Researcher: A cysteine on an exposed strand, between a valine and an aspartate, marks this site on a bacterial Imm33 domain-containing immunity protein. The binder is a nanobody, and both chains are numbered sequentially.

Target: MNKKEPIEFIEKAGACIVSKNIINETGKLKWILREQSIDAVDNGWRFFSEIDDDDYINNPDNLVVCDFNTVANIEPAILGIYELPIGSDLQLVSENGKIRFVDNLTGKEV

Starting nanobody: EVKLVESGGGLVQPGGSLRLSCAASGFTFEYNAMAWYRQTPGKQRDLVADILADDVTYYGDSVKGRFTISRDNTKNTVYLQMNSLKPEDTAVYYCTALVFRADSGGLLEKSWGQGTQVTVSS

Predicted starting complex, target first:
Amino acid sequence: MNKKEPIEFIEKAGACIVSKNIINETGKLKWILREQSIDAVDNGWRFFSEIDDDDYINNPDNLVVCDFNTVANIEPAILGIYELPIGSDLQLVSENGKIRFVDNLTGKEV
Amino acid sequence: EVKLVESGGGLVQPGGSLRLSCAASGFTFEYNAMAWYRQTPGKQRDLVADILADDVTYYGDSVKGRFTISRDNTKNTVYLQMNSLKPEDTAVYYCTALVFRADSGGLLEKSWGQGTQVTVSS
């Protein structure tokens, strides 16, 4: 009966696409992008792990459509990027124990 | 190929209940979002309810509290329990699936069923 009680950080945060490696915690969040959505519930965020290669992410069975808060319960740092615009293309960088997001187009921290 | 087949529509009195079902095939059901939309003649299709792979649900304002979306991953079936039905709920109800494309970037495509008619009238 001991159920996980995930935190709802953002009300109606929307659905996103997540690598199963992140959901199962077998790989750490690394690659993040926000793309144009075809559905109102989809907020456009896409999350991939450091161990995902092209073959992995091209297989739809390796991806899950889940709530943004579900991912935030695994990696709360993404709460800081929630409002970034469609077209965002980021990587998570860990240096000296600090987590930050770097814009892949400019190379600068966001 | 994605196939969605709705059932359970019909004629019902105001205040009544109906349960719609949608049998799905052609994709891995448990990883994808499922939804119900409805459409009246001359209007755009409206979201009724979404259910995500992690069972998070979203409802349109006009049906919140009266309708419940659910899924059974062992039967690849999504349901819509409709209670306290009103004449304004009269519409064709469409099952939809939000399915991943097999390319990088995780693009989603929406697939639609043929629809089932719900009529609420005395």

How are variants judged?

Modeller: Each is compared with the template, the best design so far. The structures and effects on binding are a prediction model's presumably reasonable guesses, and none is measured.

Researcher: What do S104T and E109D do in CDR3?

Modeller: Predicted binding is essentially unchanged, so the template stays. Neither serine nor threonine at 104 holds a contact, and either acid at 109 only grazes target Ile38.

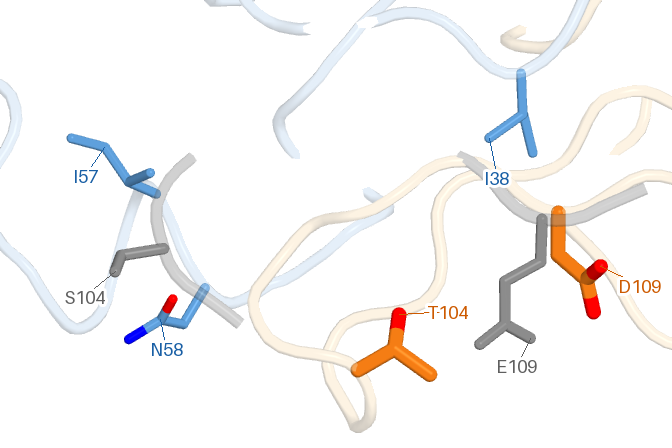
S104T and E109D, with old side chains gray, new ones orange, and target Ile38, Ile57 and Asn58 blue. These views use one predicted model apiece and draw its polar contacts as dashes; only those that persist from model to model count as bonds in the text.

Researcher: And L52H with G106K?

Modeller: This variant ranks lower. In CDR2, histidine lies against target Ala15, Cys66 and Asp67 as leucine does, while CDR3 position 106 stays unengaged. Binder Tyr58 loses its hold on target Gly14, so the polar ring may unsettle its neighbours.

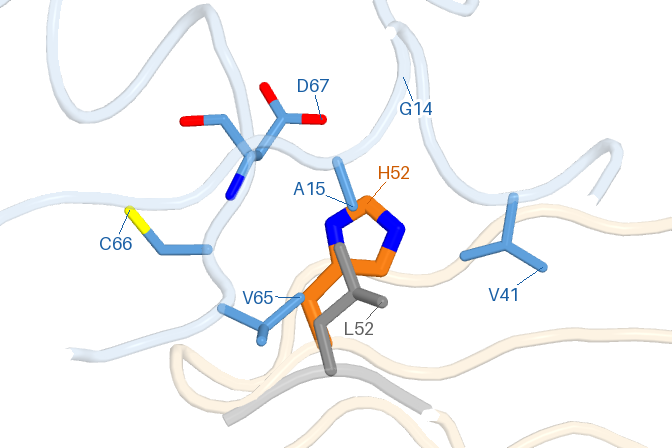
L52H beside target Ala15, Cys66 and Asp67.

Researcher: What about T28H and G105P?

Modeller: They are predicted to strengthen binding, and both enter the template. In CDR1, histidine keeps threonine's hydrogen bond to target Asp61 and adds packing against it. In CDR3, proline rests on target Asn58 and Pro60, where glycine has no lasting contact. Either replacement could supply the gain.

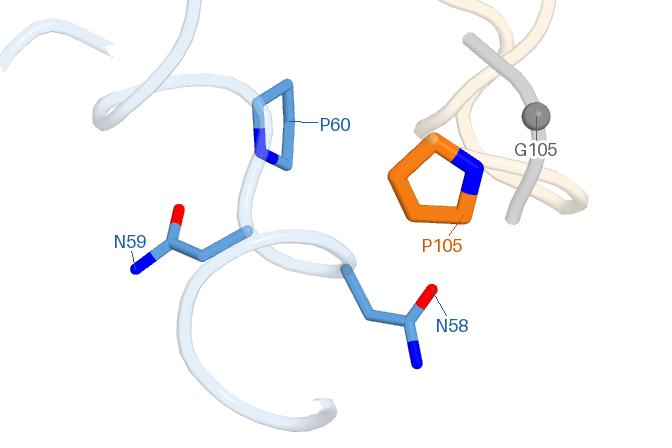
G105P near target Asn58 and Pro60, with the old binder laid onto the new pose.

Researcher: How do D50N and A53D fare in CDR2?

Modeller: Predicted binding is much weaker, with no reliable pose to inspect. In the template, binder Ala53 shares a backbone hydrogen bond with target Val65, and a charge may be hard to accommodate so near that strand.

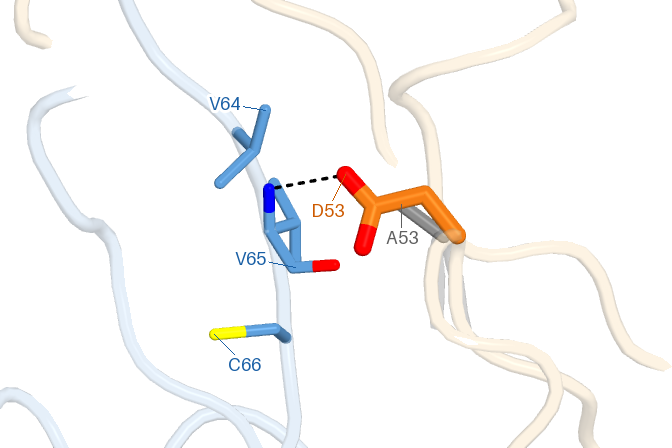
A53D beside target Val64, Val65 and Cys66.

Researcher: What of F100R with P105G?

Modeller: The predicted effect is negative. Binder Phe100 covers a hydrophobic patch of target Ile17, Pro60, Leu63 and Val65. Arginine hydrogen-bonds to the backbone of target Ile57 but abandons Ile17 and Val65, and glycine gives up proline's contacts. Lost nonpolar packing is a plausible cause.

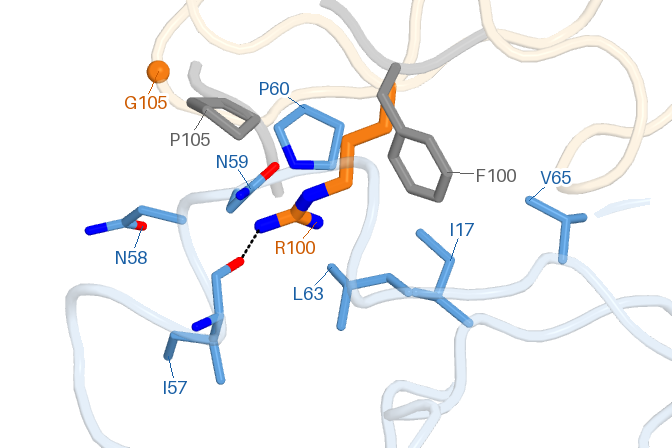
F100R and P105G near target Ile17, Ile57, Pro60 and Leu63.

Researcher: And L52Y with L108F?

Modeller: That variant ranks far lower and has no dependable pose. The template's leucines pack against target Ala15, Cys66 and Asp67 from CDR2, and Ile17 from CDR3. Aromatic rings may crowd either place.

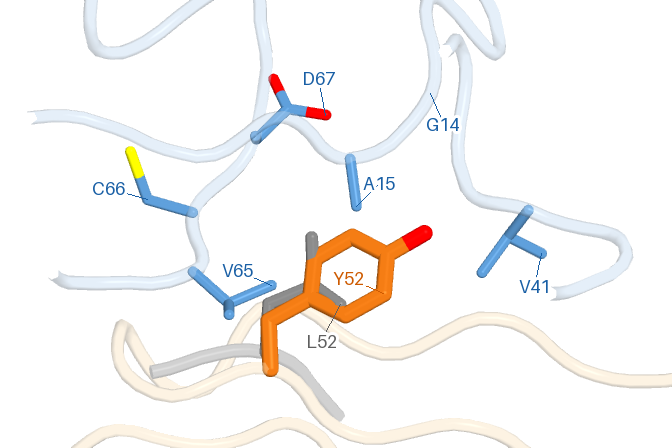
L52Y beside target Ala15, Cys66 and Asp67.

Researcher: What happens with P105W and E109L?

Modeller: They are predicted to impair binding. Tryptophan trades proline's contacts with target Asn58 and Pro60 for Leu33, Phe48 and Ile57, while position 109 still just brushes target Ile38. The contacts alone do not explain the decline.

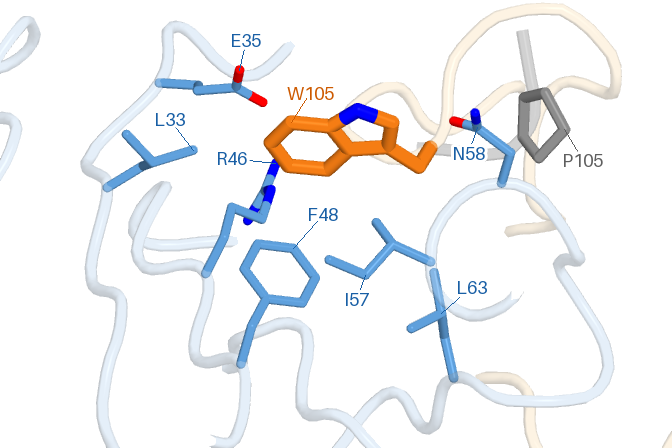
P105W among target Leu33, Phe48, Ile57 and Asn58.

Researcher: How about Y31E and D50R?

Modeller: The predicted effect is strongly negative. In CDR1, glutamate swaps tyrosine's hydrogen bond to target Lys20 for a salt bridge but loses packing on target Asp61. Arginine at 50 stays against target Val41 and removes a repulsion with target Asp39. The charges look favorable, so the cost may lie in the missing ring or arginine's bulk.

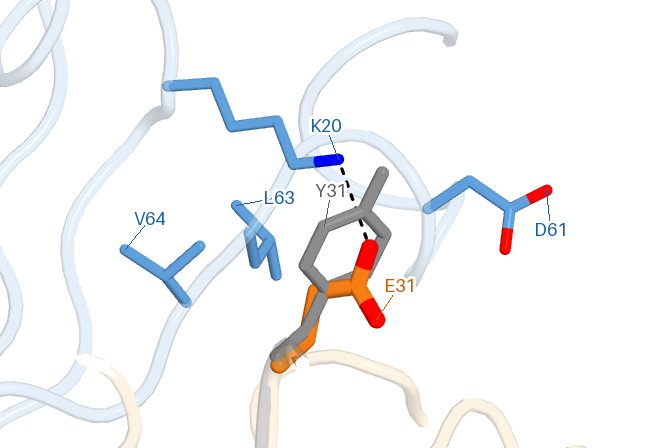
Y31E near target Lys20, Asp61 and Val64.

Researcher: And H28Y with Y58P?

Modeller: Predicted binding is far weaker. In CDR2, Tyr58 lies against target Lys12, Gly14 and Val41 and hydrogen-bonds to Asp67 and the Gly14 backbone. Proline keeps none of this. Tyrosine at 28 also drops the hydrogen bond to target Asp61.

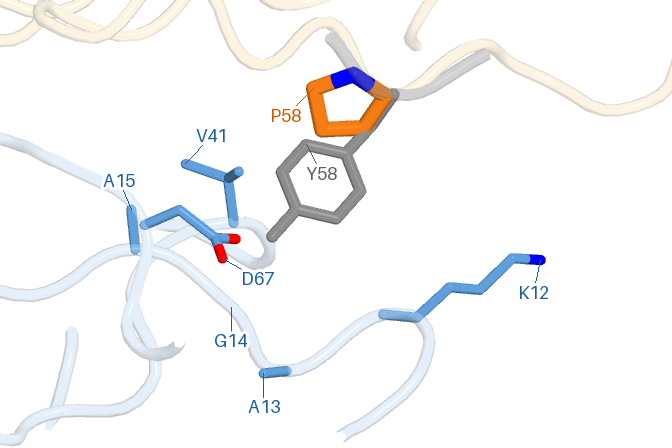
Y58P facing target Lys12, Gly14, Val41 and Asp67.

Researcher: What about N32D with Y58W?

Modeller: It ranks much lower. CDR1 position 32 skims target Val65 either way. Tryptophan retains only the packing on target Lys12 and loses both of tyrosine's hydrogen bonds, suggesting that aromaticity alone is insufficient.

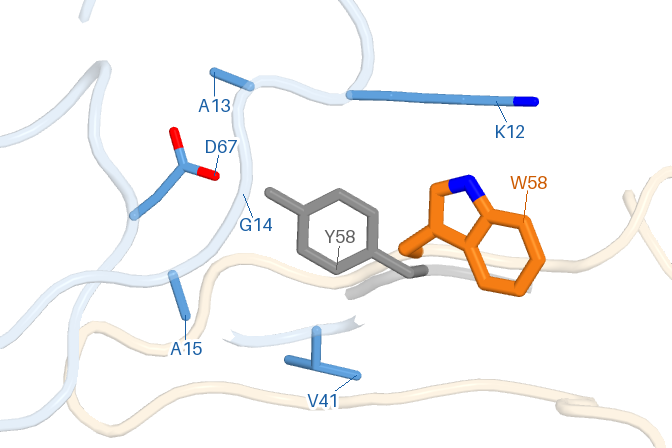
Y58W facing target Lys12, Gly14 and Asp67.

Researcher: How do H28R and L98H compare?

Modeller: They are predicted to weaken binding. Arginine forms a salt bridge with target Asp61 in place of the hydrogen bond. In CDR3, histidine keeps leucine's contact with target Asp39, adding a hydrogen bond there and packing on Ile38. These apparent gains leave the result unexplained.

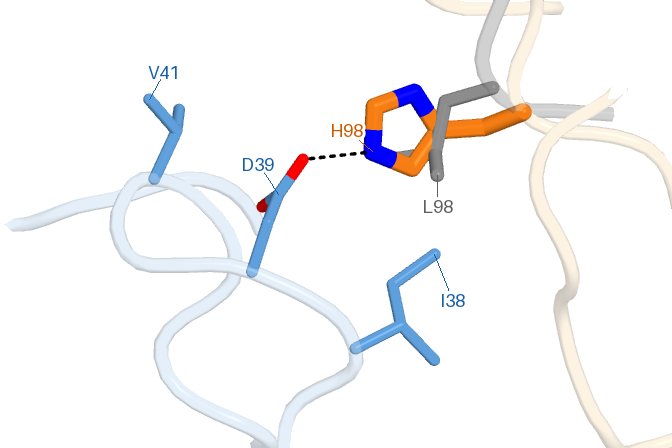
L98H beside target Ile38 and Asp39.

Researcher: And N32W with D54R?

Modeller: This ranks far lower, and its pose is uncertain. In the template's CDR2, Asp54 touches target Cys66 and hydrogen-bonds to Thr70 and the Asp67 backbone. Arginine probably cannot replace that short acceptor, though tryptophan's bulk may also matter.

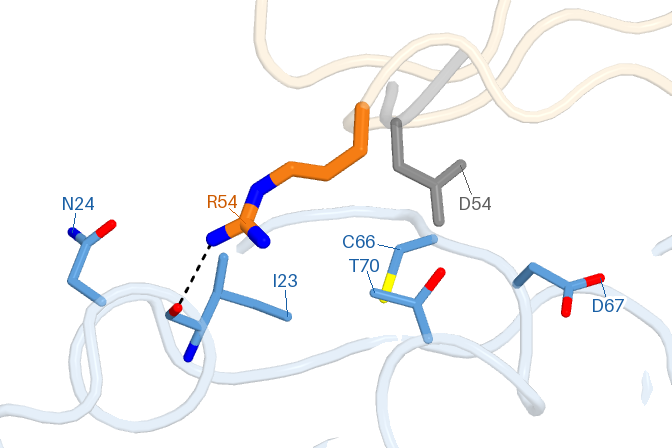
D54R near target Cys66, Asp67 and Thr70.

Researcher: What do D50V and D54W give?

Modeller: Their predicted effect is negative. Valine keeps target Val41 without repelling Asp39. Tryptophan spreads over target Ile23, Val64, Cys66 and Thr70 but forfeits aspartate's hydrogen bonds, and binder Ala53 loses its backbone bond to target Val65. The added packing apparently fails to compensate.

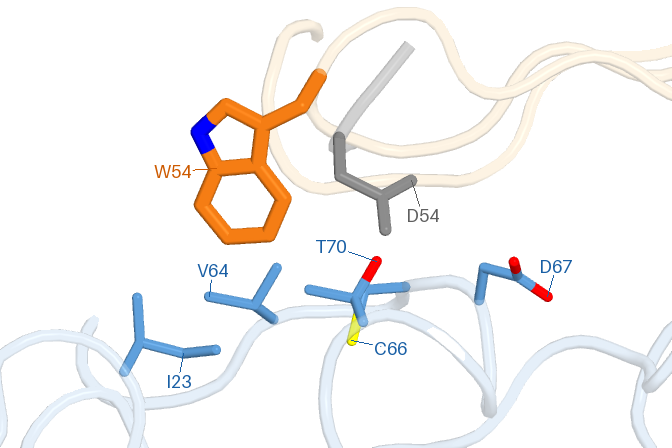
D54W among target Ile23, Val64, Cys66 and Thr70.

Researcher: What about N32L and Y58H?

Modeller: They are predicted to impair binding severely. Position 32 remains marginal, while histidine holds none of tyrosine's contacts, and binder Asp50 leaves target Val41. The smaller ring may lack the necessary reach.

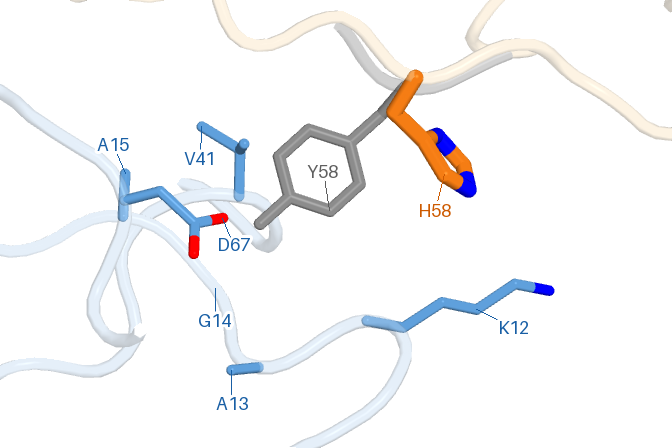
Y58H facing target Gly14, Val41 and Asp67.

Researcher: And L98W with F100G?

Modeller: This variant ranks higher and becomes the template. Where leucine meets only target Asp39, tryptophan also reaches Ala15, Ile17, Ile38, Asp42 and Val65. Glycine surrenders phenylalanine's packing, so tryptophan may be compensating by covering part of the same patch.

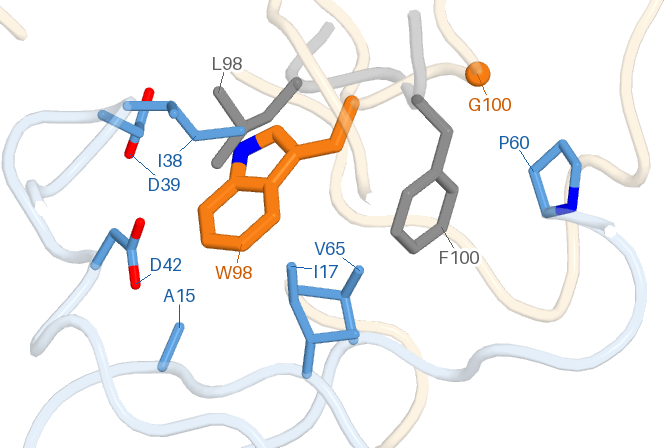
L98W and F100G near target Ile17, Ile38, Pro60 and Val65.

Researcher: What follows from W98L and G100I?

Modeller: Predicted binding is stronger, and both replacements carry forward. Leucine retreats to target Ile38 and Asp39, while isoleucine, unlike glycine, covers target Ile17, Pro60, Leu63, Val64 and Val65. The net change from the earlier Leu98 template is just F100I, so a branched aliphatic side chain seems to fit this patch better than phenylalanine.

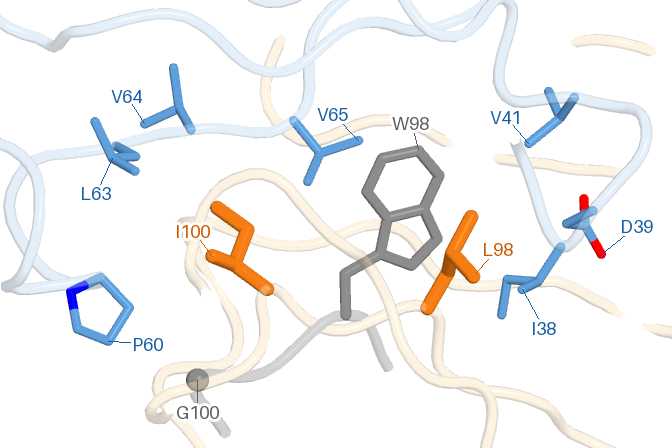
W98L and G100I near target Ile38, Asp39, Leu63 and Val65.

Researcher: How about A33I and A53I?

Modeller: The predicted effect is sharply negative. In CDR1, Ile33 packs against target Val65, which alanine only grazes. Binder Ile53 meets target Cys66 but loses the backbone bond to Val65, and binder Asp54 loses its bond to target Asp67. Added bulk may push CDR2 off the strand.

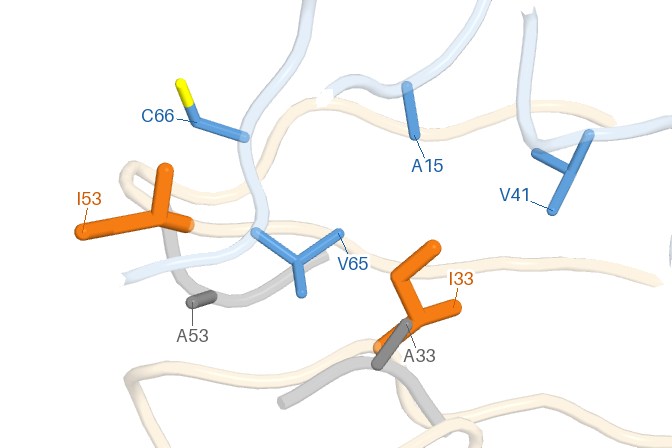
A33I and A53I beside target Val65 and Cys66.

Researcher: And A53L with G106E?

Modeller: It ranks far lower. Glutamate keeps glycine's backbone bond to target Arg46 and adds contact with Glu35. Leucine reaches target Ile23, Val64 and Cys66, but the backbone bond to Val65 disappears again, consistent with position 53 needing to stay small.

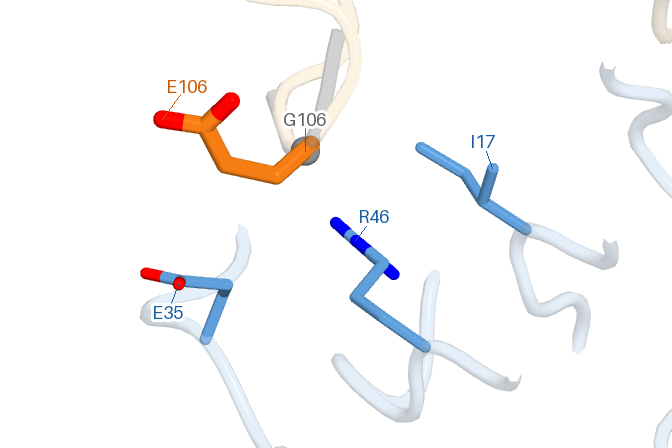
G106E near target Glu35 and Arg46.

Researcher: What about N32R and L52D?

Modeller: They are predicted to weaken binding greatly. Arginine, unlike asparagine, hydrogen-bonds to the backbone of target Pro60 and Leu63. Aspartate bonds to target Thr70 and the Asp67 backbone but loses leucine's packing on Ala15 and Asp67. Binder Tyr37 loses its bond to target Asp39, and binder Asp50 now sits near target Asp67 instead of Asp39, suggesting an unfavorable shift of the interface.

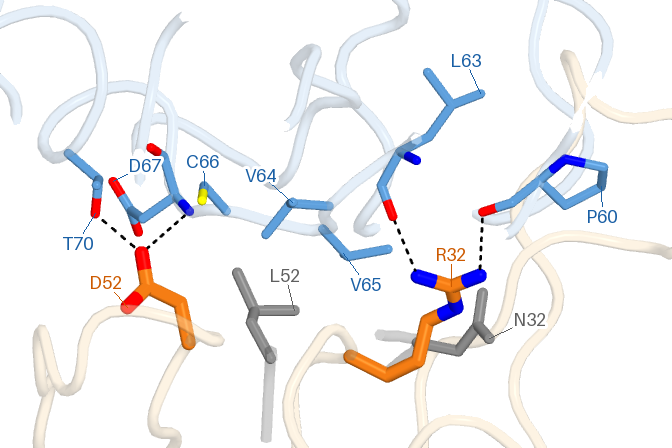
N32R and L52D near target Pro60, Leu63, Asp67 and Thr70.

Researcher: Which design ranks highest overall?

Modeller: The one carrying T28H, F100I and G105P. It ranks far higher than the start, with a confidently predicted interface.

Its sequence: EVKLVESGGGLVQPGGSLRLSCAASGFHFEYNAMAWYRQTPGKQRDLVADILADDVTYYGDSVKGRFTISRDNTKNTVYLQMNSLKPEDTAVYYCTALVIRADSPGLLEKSWGQGTQVTVSS

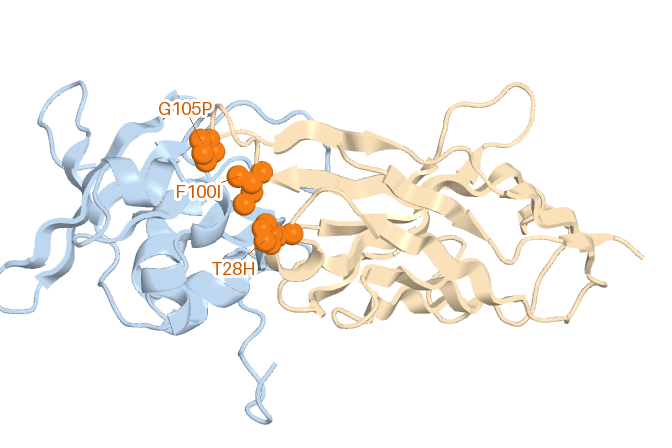
The final complex, with the target pale blue, the binder pale orange and side chains that differ from the start as orange spheres.

Researcher: What does this target want from a binder?

Modeller: The predictions favor a close fit along the target strand around Cys66. In CDR2, that means nonpolar Leu52, a small Ala53 that preserves backbone pairing, Asp54 as a short hydrogen-bond acceptor, and Tyr58 bridging target Gly14 and Asp67. In CDR1, the favored combination has His28 against target Asp61 and Tyr31 against target Lys20.

In CDR3, they favor hydrophobic cover for target Ile17, Pro60, Leu63 and Val65, best supplied here by binder Ile100, alongside Leu98 and Pro105. Binder Tyr37 and Lys110 give target Asp39 polar partners.

They disfavor bulk or charge at binder position 53, rings or an acid at 52, large residues at 54, arginine at 100 and loss of Tyr58, although paired replacements leave individual blame uncertain. Extra contacts or salt bridges generally bring no predicted benefit when the hydrogen bonds of CDR2 are lost.